Biochemist: Here are the two sequences, beginning with the target, an MBL fold metallo-hydrolase from Thiolapillus sp.: MWILGRLRTTMLTQGALGGVHIELIWPGNGHFPGDGIAWLPDQRLVFTGDFVFNDRMLGVHPFSQVVEWRKAFKRIAALDPRVLVPGHGFPGPLAKAQRDTGDYLDFLVEKVGKALDDWKDLGETTDMLGDASQFRYLKFYDGWHRRNINRTYLQLEGAQ

The starting design is a 78-residue minibinder: QDDDLEDVEYSAEDFDDDNGSMYTVKIDGLTIVFSRWYDDDDDDDDDDDDDDSDRVNMIIVYDEDGNEIAAVTWRFRR

In silico complex, binder last:
């Protein structure tokens, strides 16, 4: 029924039934354009959609917006949830999402951005960053990590 | 100090057909069920998504007695 717009905060419905408060929020672009979250402020419970991948490595697709995704994650973290239900993987505290998604988005934006600032090409950047053992514990690391670097590079290069 | 995650239960399960997921969170005397459907498989290593179908999301909230007290459904288009 609803199409979530590009507003920073949209209250699409409230739980007048039994007094439950549910906010549907657009925190910015991320994994897919137009994805959104559901926030239950009284419980401090968030359903994040594909803004958060727990237990597995996230994927940067050609349609993903990696810089905006990092910002959206920070807005979700600023809600200070007790419980975070991700788009993929098992629910847990915010610290789990920070480790599995937030820290990795920070790595991509910061390290690939630095390589571009240092005039490294795509191949040099992939060779420099393609072995990030701190993230190897995430499922699908081998299939996605170098691909994520390449796609991040192309996005950041194209935005210059 | 004020929240104890030991009082929070959660589970995750797929729908029967691998075309969605369901999460259940028991928190503060409520049972909150989040459901989503999507057209792609669950492993997410395939970036080919040419279907215009929307992802459908639903939250249902039950009180301590099992009565449904809130429900919301929403969808996005790509």

What does the site look like?

Structural biologist: It is largely hydrophobic. The binder's strands cover target strand residues V20, I22, L24, L40, L45, F47, V83 and V85. Around these lie target loops, including G34 to G36 and G87 to G92. Every structure and binding effect we discuss is computed rather than measured.

Biochemist: Each variant edits the template, the best binder so far. First come L30->G and I32->M, in the binder's third strand. L30 rests on target Q43, and I32 on target L40, L45 and F47. Would these edits likely compromise the binder's hold?

Structural biologist: Yes, the predicted hold is far weaker, and the binder can no longer be placed with confidence. Glycine removes a side chain and tends to destabilize strands, while methionine is floppier than isoleucine. Either could undermine the packing, so the starting design remains the template.

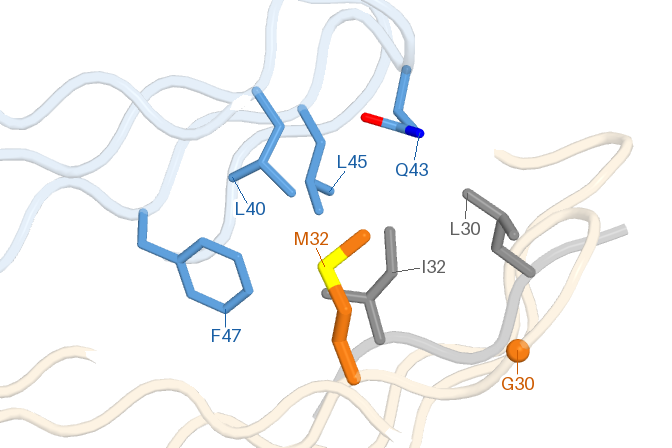
Binder edits L30->G and I32->M near target L40, Q43, L45 and F47, with old side chains gray, new ones orange and target residues blue. The close-ups each come from a single predicted structure, whose polar contacts are dashed; only those that persist from model to model count as bonds in the text.

Biochemist: Binder loop residue F76 lies against target G34, D35 and G36. Does F76->L make a weaker binder?

Structural biologist: No, predicted binding is about the same. The pose shifts, and leucine keeps only the contact with target D35. The ring's wider coverage seems dispensable, but the edit is not kept.

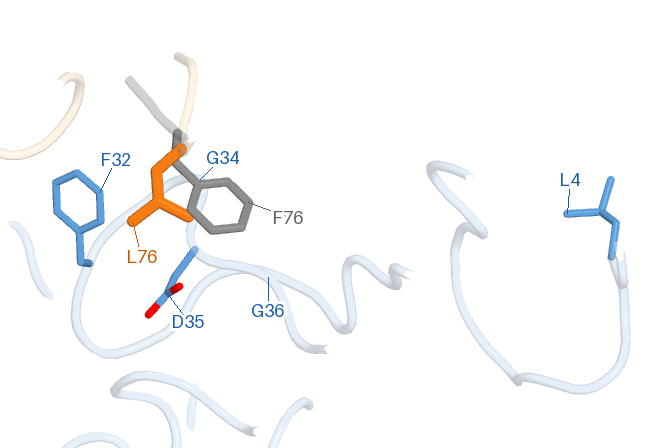
Binder edit F76->L with target L4, F32, G34, D35 and G36.

Biochemist: Next are F34->M and D47->F. F34, in the binder's third strand, meets target F47, while the binder's loop residue D47 has no stable partner. Would swapping the template for this variant improve our hit?

Structural biologist: No, it is predicted to be a lateral change. Methionine still meets target F47, so a flexible hydrophobic chain can apparently stand in for the ring. The new phenylalanine finds no lasting contact.

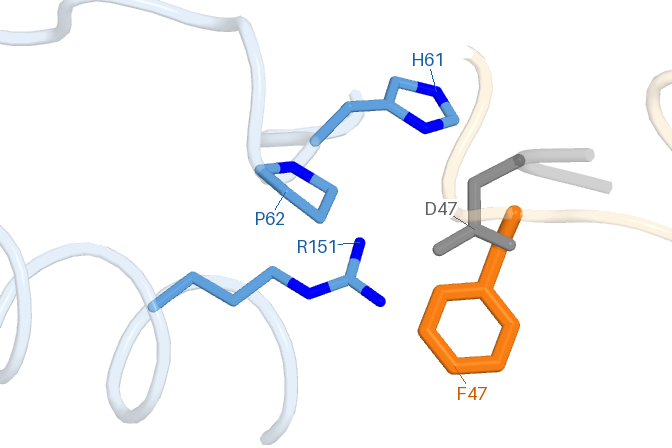
Binder edit D47->F with target H61, P62 and R151.

Biochemist: D42->E and D44->P change the binder's acidic loop, where neither aspartate steadily touches the target. Do they cost us any binding?

Structural biologist: No cost is predicted. Neither replacement engages the target, which probably explains it. The pose shifts and binder R78 reaches target P33, without an evident benefit.

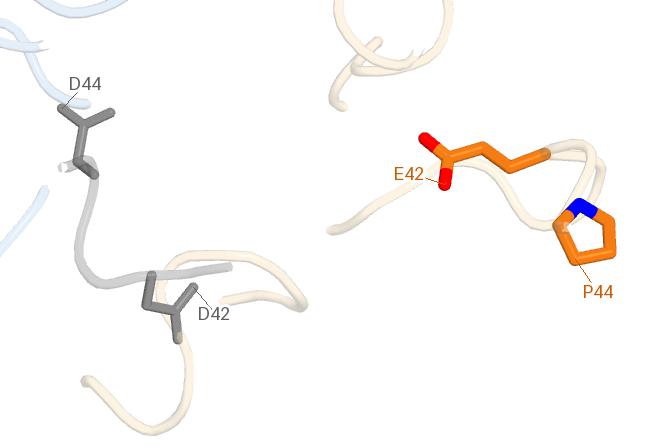
Binder edits D42->E and D44->P, with the old binder laid onto the new pose and no target residue close enough to draw.

Biochemist: S11, in the binder's first strand, has no regular target contact either. Would S11->I likely loosen the hold?

Structural biologist: Unlikely; the modelled hold stays much the same. Isoleucine makes no steady contact. Neighboring side chains in a strand point opposite ways, so with binder Y10 and A12 facing the target, this one probably faces away.

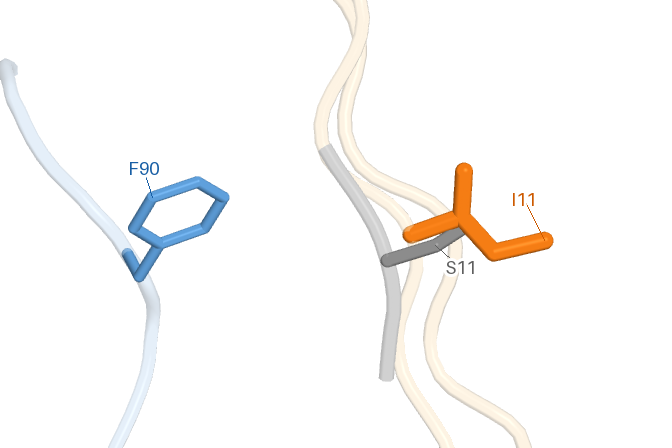
Binder edit S11->I with target F90.

Biochemist: Now D44->N and A70->G. The binder's D44 has no steady partner, and A70, in its fifth strand, sits on target V20. Is this a weaker binder?

Structural biologist: No, computed binding is essentially unchanged. Asparagine stays unengaged and glycine only grazes target L17. Binder I69 leaves target V20 but forms a backbone hydrogen bond with target G18, which may offset the lost packing.

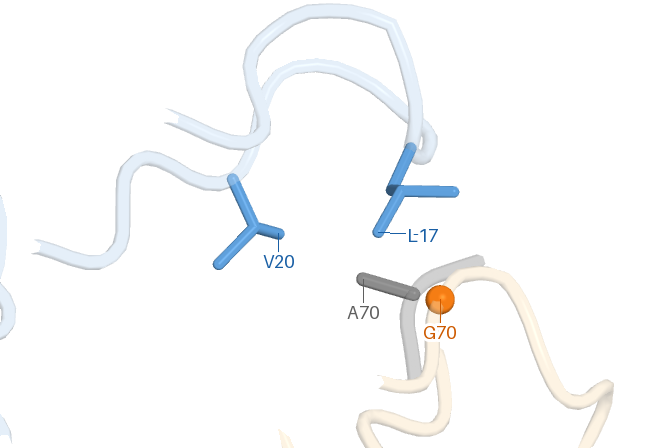
Binder edit A70->G with target L17 and V20.

Biochemist: What about I27->A with R36->F? I27, in the binder's second strand, leans on target Q43 and R82. R36, in its third, just brushes target G49 and D50. Would this variant improve on the template?

Structural biologist: No, the prediction is a setback. Alanine loses both contacts, and phenylalanine scarcely reaches target G87. The pose shifts, with binder R77 gaining target L4 and binder R55 losing target F32. Shortening position 27 or removing a positive charge near an aspartate could each be responsible. The template stays.

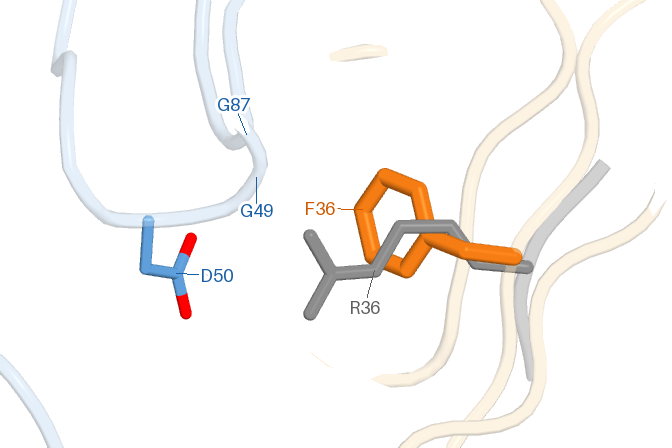
Binder edit R36->F with target G49, D50 and G87.

Biochemist: Then S21->R and W74->Y. S21, in the binder's second strand, makes no steady contact, and W74, in its fifth, covers target L24 and A38. Do we lose any binding?

Structural biologist: No, the variant is predicted to gain binding, and it becomes the template. Arginine lightly touches target G87, H88 and G89, while tyrosine keeps target L24. In the shifted pose, binder Y23 gains target F47, and binder F34 gains target L40 and L45. Binder I32 and I59 lose target F47, and binder R55 loses its salt bridge with target D50. A longer reach at 21 and a smaller ring at 74 may seat the sheet better, but neither edit can be credited alone.

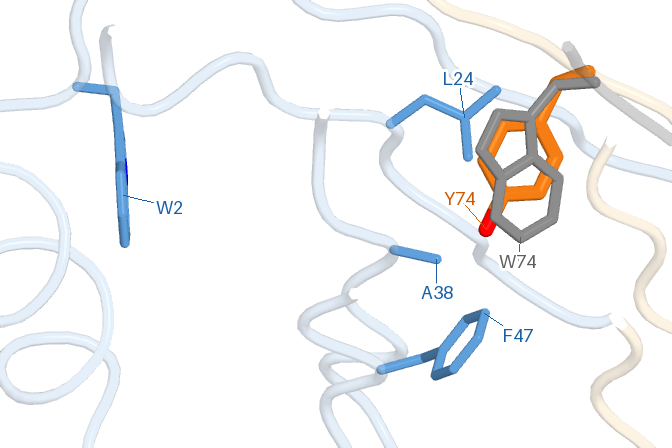
Binder edit W74->Y with target W2, L24, A38 and F47.

Biochemist: On that template come I69->R and R77->P. The binder's fifth-strand I69 rests on target V20, and its loop residue R77 skims target G34. Is the hold likely to suffer?

Structural biologist: Unlikely; it is expected to stay about level. Arginine gives up target V20 for a hydrogen bond to the backbone of target G18, and proline settles against target L4, G5 and R6. Gains and losses may cancel, and neither edit is carried forward.

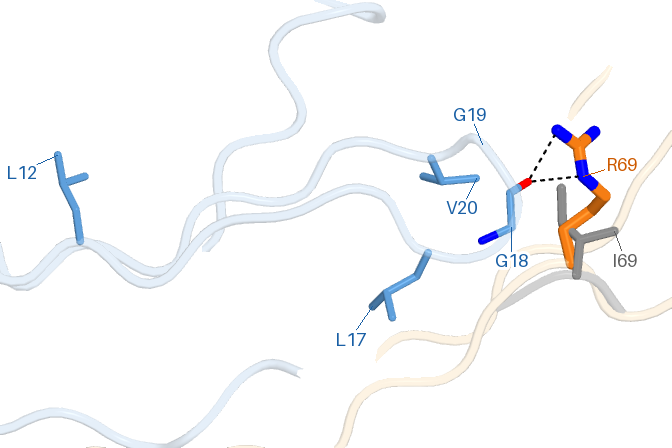
Binder edit I69->R with target L12, L17, G18, G19 and V20.

Biochemist: In this template, binder F76 spans target L24, I25, W26 and G34 to G36. Does F76->R weaken binding?

Structural biologist: No, predicted binding barely moves. Arginine lies against target F32, G34 and D35, and makes a salt bridge with D35. The pose shifts, adding a salt bridge from binder R36 to target D50, packing of binder Y74 on target A38, and a backbone hydrogen bond from binder R77 to target G34. These plausibly just replace the ring's packing.

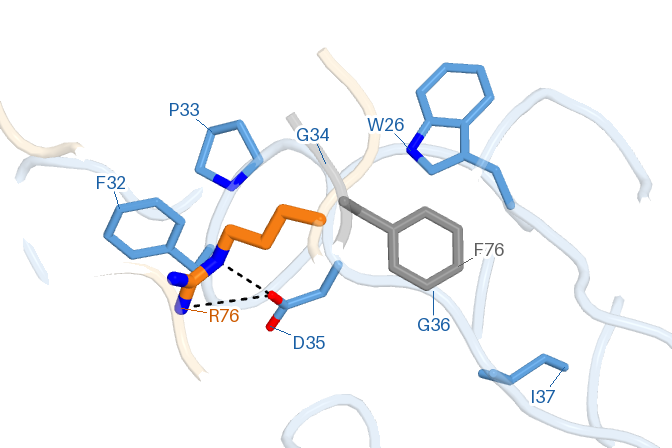
Binder edit F76->R with target W26, F32, G34, D35 and G36.

Biochemist: Binder R77 still only skims target G34. Would R77->Q give us a better hit?

Structural biologist: No, the model calls it a sideways move. Glutamine brushes target L4, G5, R6 and G34, and binder Y10 picks up target G92. Such glancing contacts at 77 probably contribute little.

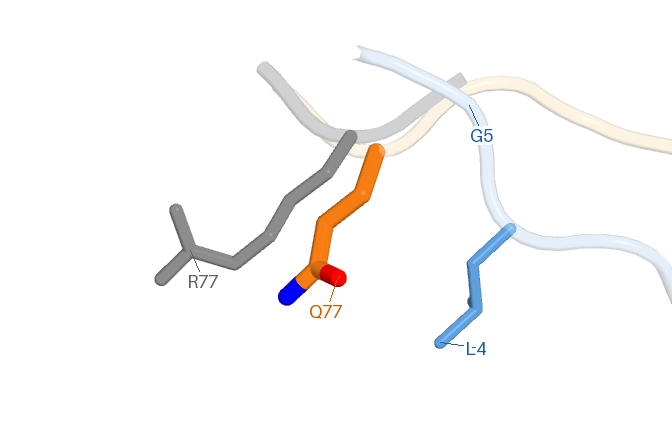
Binder edit R77->Q with target L4 and G5.

Biochemist: Y10, in the binder's first strand, lies on target F90 and P91. Does Y10->M cost us anything?

Structural biologist: No, it gains predicted binding, and this variant is the new template. Methionine keeps both partners. Target R82 now contacts binder L5, while losing binder I27 and its salt bridge with binder D28. A flexible chain may fit the phenylalanine and proline more comfortably, though the contacts alone do not explain the gain.

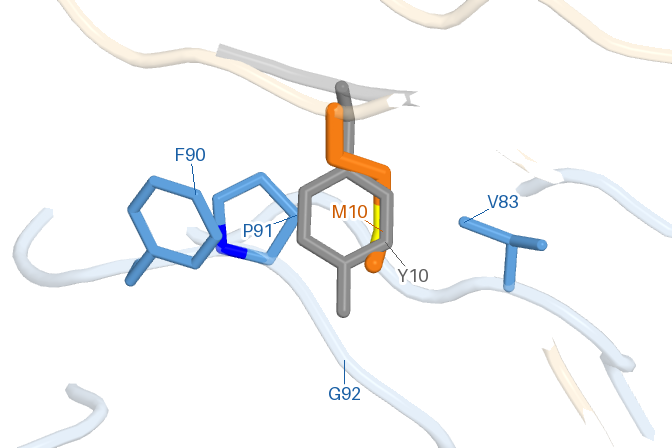
Binder edit Y10->M with target V83, F90, P91 and G92.

Biochemist: Now I59->L comes with F76->R. I59, in the binder's fourth strand, touches target I22, and binder F76 still covers target L24 to W26 and G34 to G36. Would the pair likely compromise the hold?

Structural biologist: Unlikely; the computed hold is similar. Leucine reaches target I22 and F47, and arginine again pairs with target D35. As the pose shifts, binder I32 regains target F47, but binder Y23 loses it, along with a hydrogen bond to target G87. The packing seems redistributed more than improved.

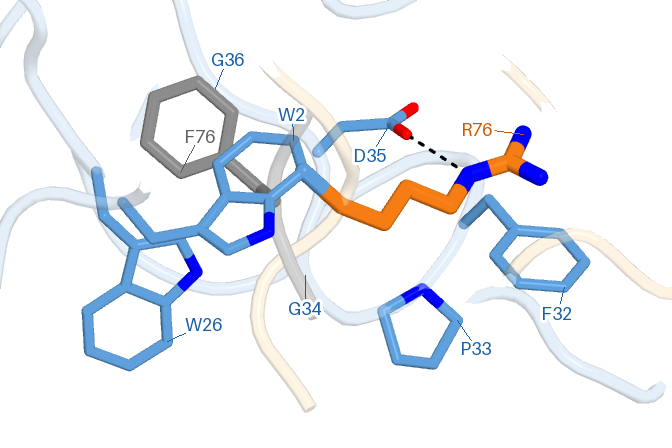
Binder edit F76->R with target W26, F32, G34, D35 and G36.

Biochemist: Take D47->E with R77->Q, both in binder loops. D47 has no stable contact, and R77 now makes a backbone hydrogen bond with target G5. Is the binder weaker?

Structural biologist: No, binding is predicted to stay much as it is. Glutamate remains unengaged, and glutamine loses that bond, only grazing target R8 and G34. Binder D2 gains target P93, while binder D44 loses a hydrogen bond with target H61. These peripheral contacts appear to matter little.

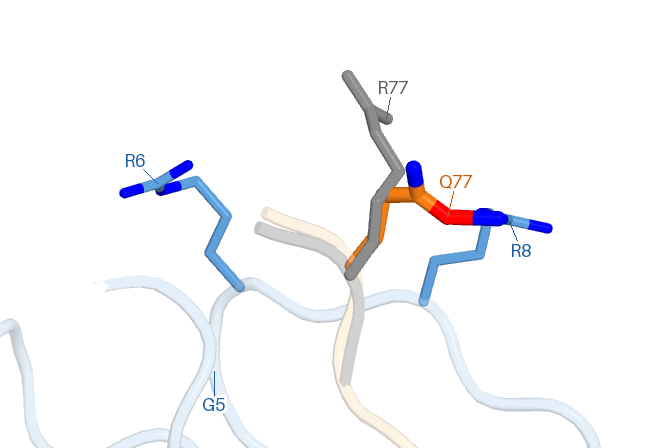
Binder edit R77->Q with target G5, R6 and R8.

Biochemist: And D51->A with F76->Y? The binder's loop residue D51 has no steady partner, while its F76 has that broad patch from target L24 to G36. Would switching improve our hit?

Structural biologist: No, another lateral change is predicted. Alanine meets target P33 and F63, but tyrosine keeps only target G34. Hydrogen bonds from binder Y23 to target G87 and binder D44 to target H61 disappear. The new nonpolar contact may balance these losses.

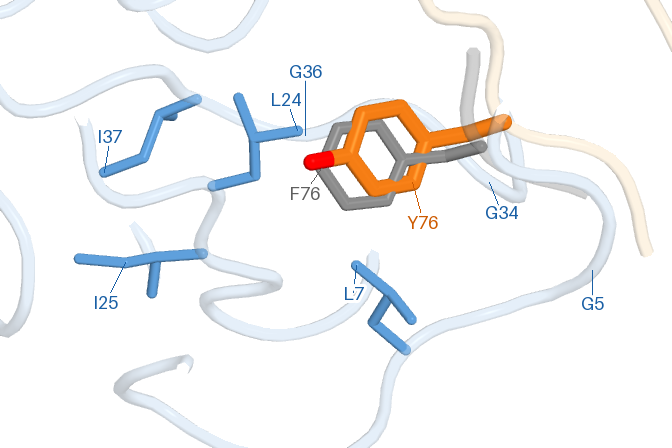
Binder edit F76->Y with target L24, I25, G34 and G36.

Biochemist: Does F76->R alone cost binding on this template, where the ring covers that same patch?

Structural biologist: No, modelled binding holds. The pose shifts and arginine again contacts target F32, G34 and D35. It forms a salt bridge with D35, while binder R36 switches from target D35 to D50. That looks like another even exchange, so the template stays.

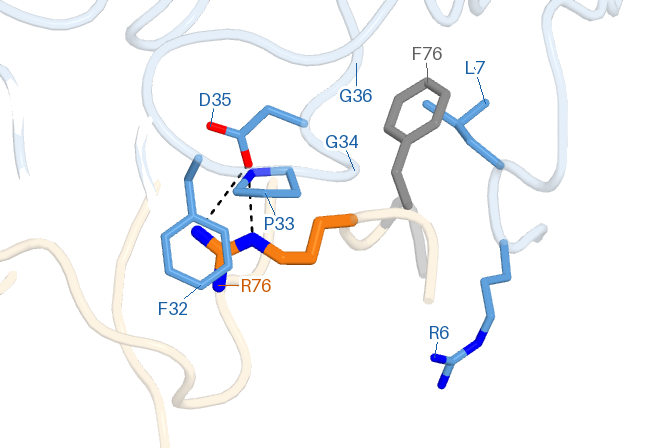
Binder edit F76->R with target F32, P33, G34, D35 and G36.

Biochemist: Which design is best overall?

Structural biologist: The one carrying S21->R, W74->Y and Y10->M. It is predicted to bind far better than the start, with a confidently modelled interface: QDDDLEDVEMSAEDFDDDNGRMYTVKIDGLTIVFSRWYDDDDDDDDDDDDDDSDRVNMIIVYDEDGNEIAAVTYRFRR

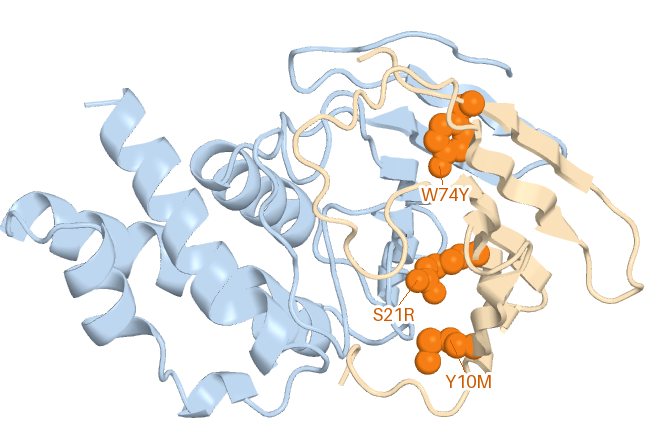
The final complex, with the target pale blue, the binder pale orange and side chains that differ from the start as orange spheres.

Biochemist: So what does this target want from a binder?

Structural biologist: The predictions favor a sheet with a hydrophobic face. Binder Y23, V25, I32 and F34 together cover target L40, L45, F47 and V85, while binder I59 and V61 cover target I22 and V20. Binder Y23 also hydrogen-bonds to the backbone of target P86, G87 and G89. Of these binder positions, 34 tolerates methionine and 59 leucine, while 23, 25 and 61 are untested.

At the edges, the predictions favor methionine over tyrosine at binder position 10, against target F90 and P91. They also favor binder R21, which in the final model hydrogen-bonds to target G87 and H88, together with binder Y74 on target L24.

They argue against trimming binder L30 or I27, both beside target Q43, although those edits come paired with I32->M and R36->F, so all four residues are safest left alone. Binder position 76 accepts aromatic, aliphatic or positive side chains, and the variants at 77 or in the acidic loop bring no predicted gain.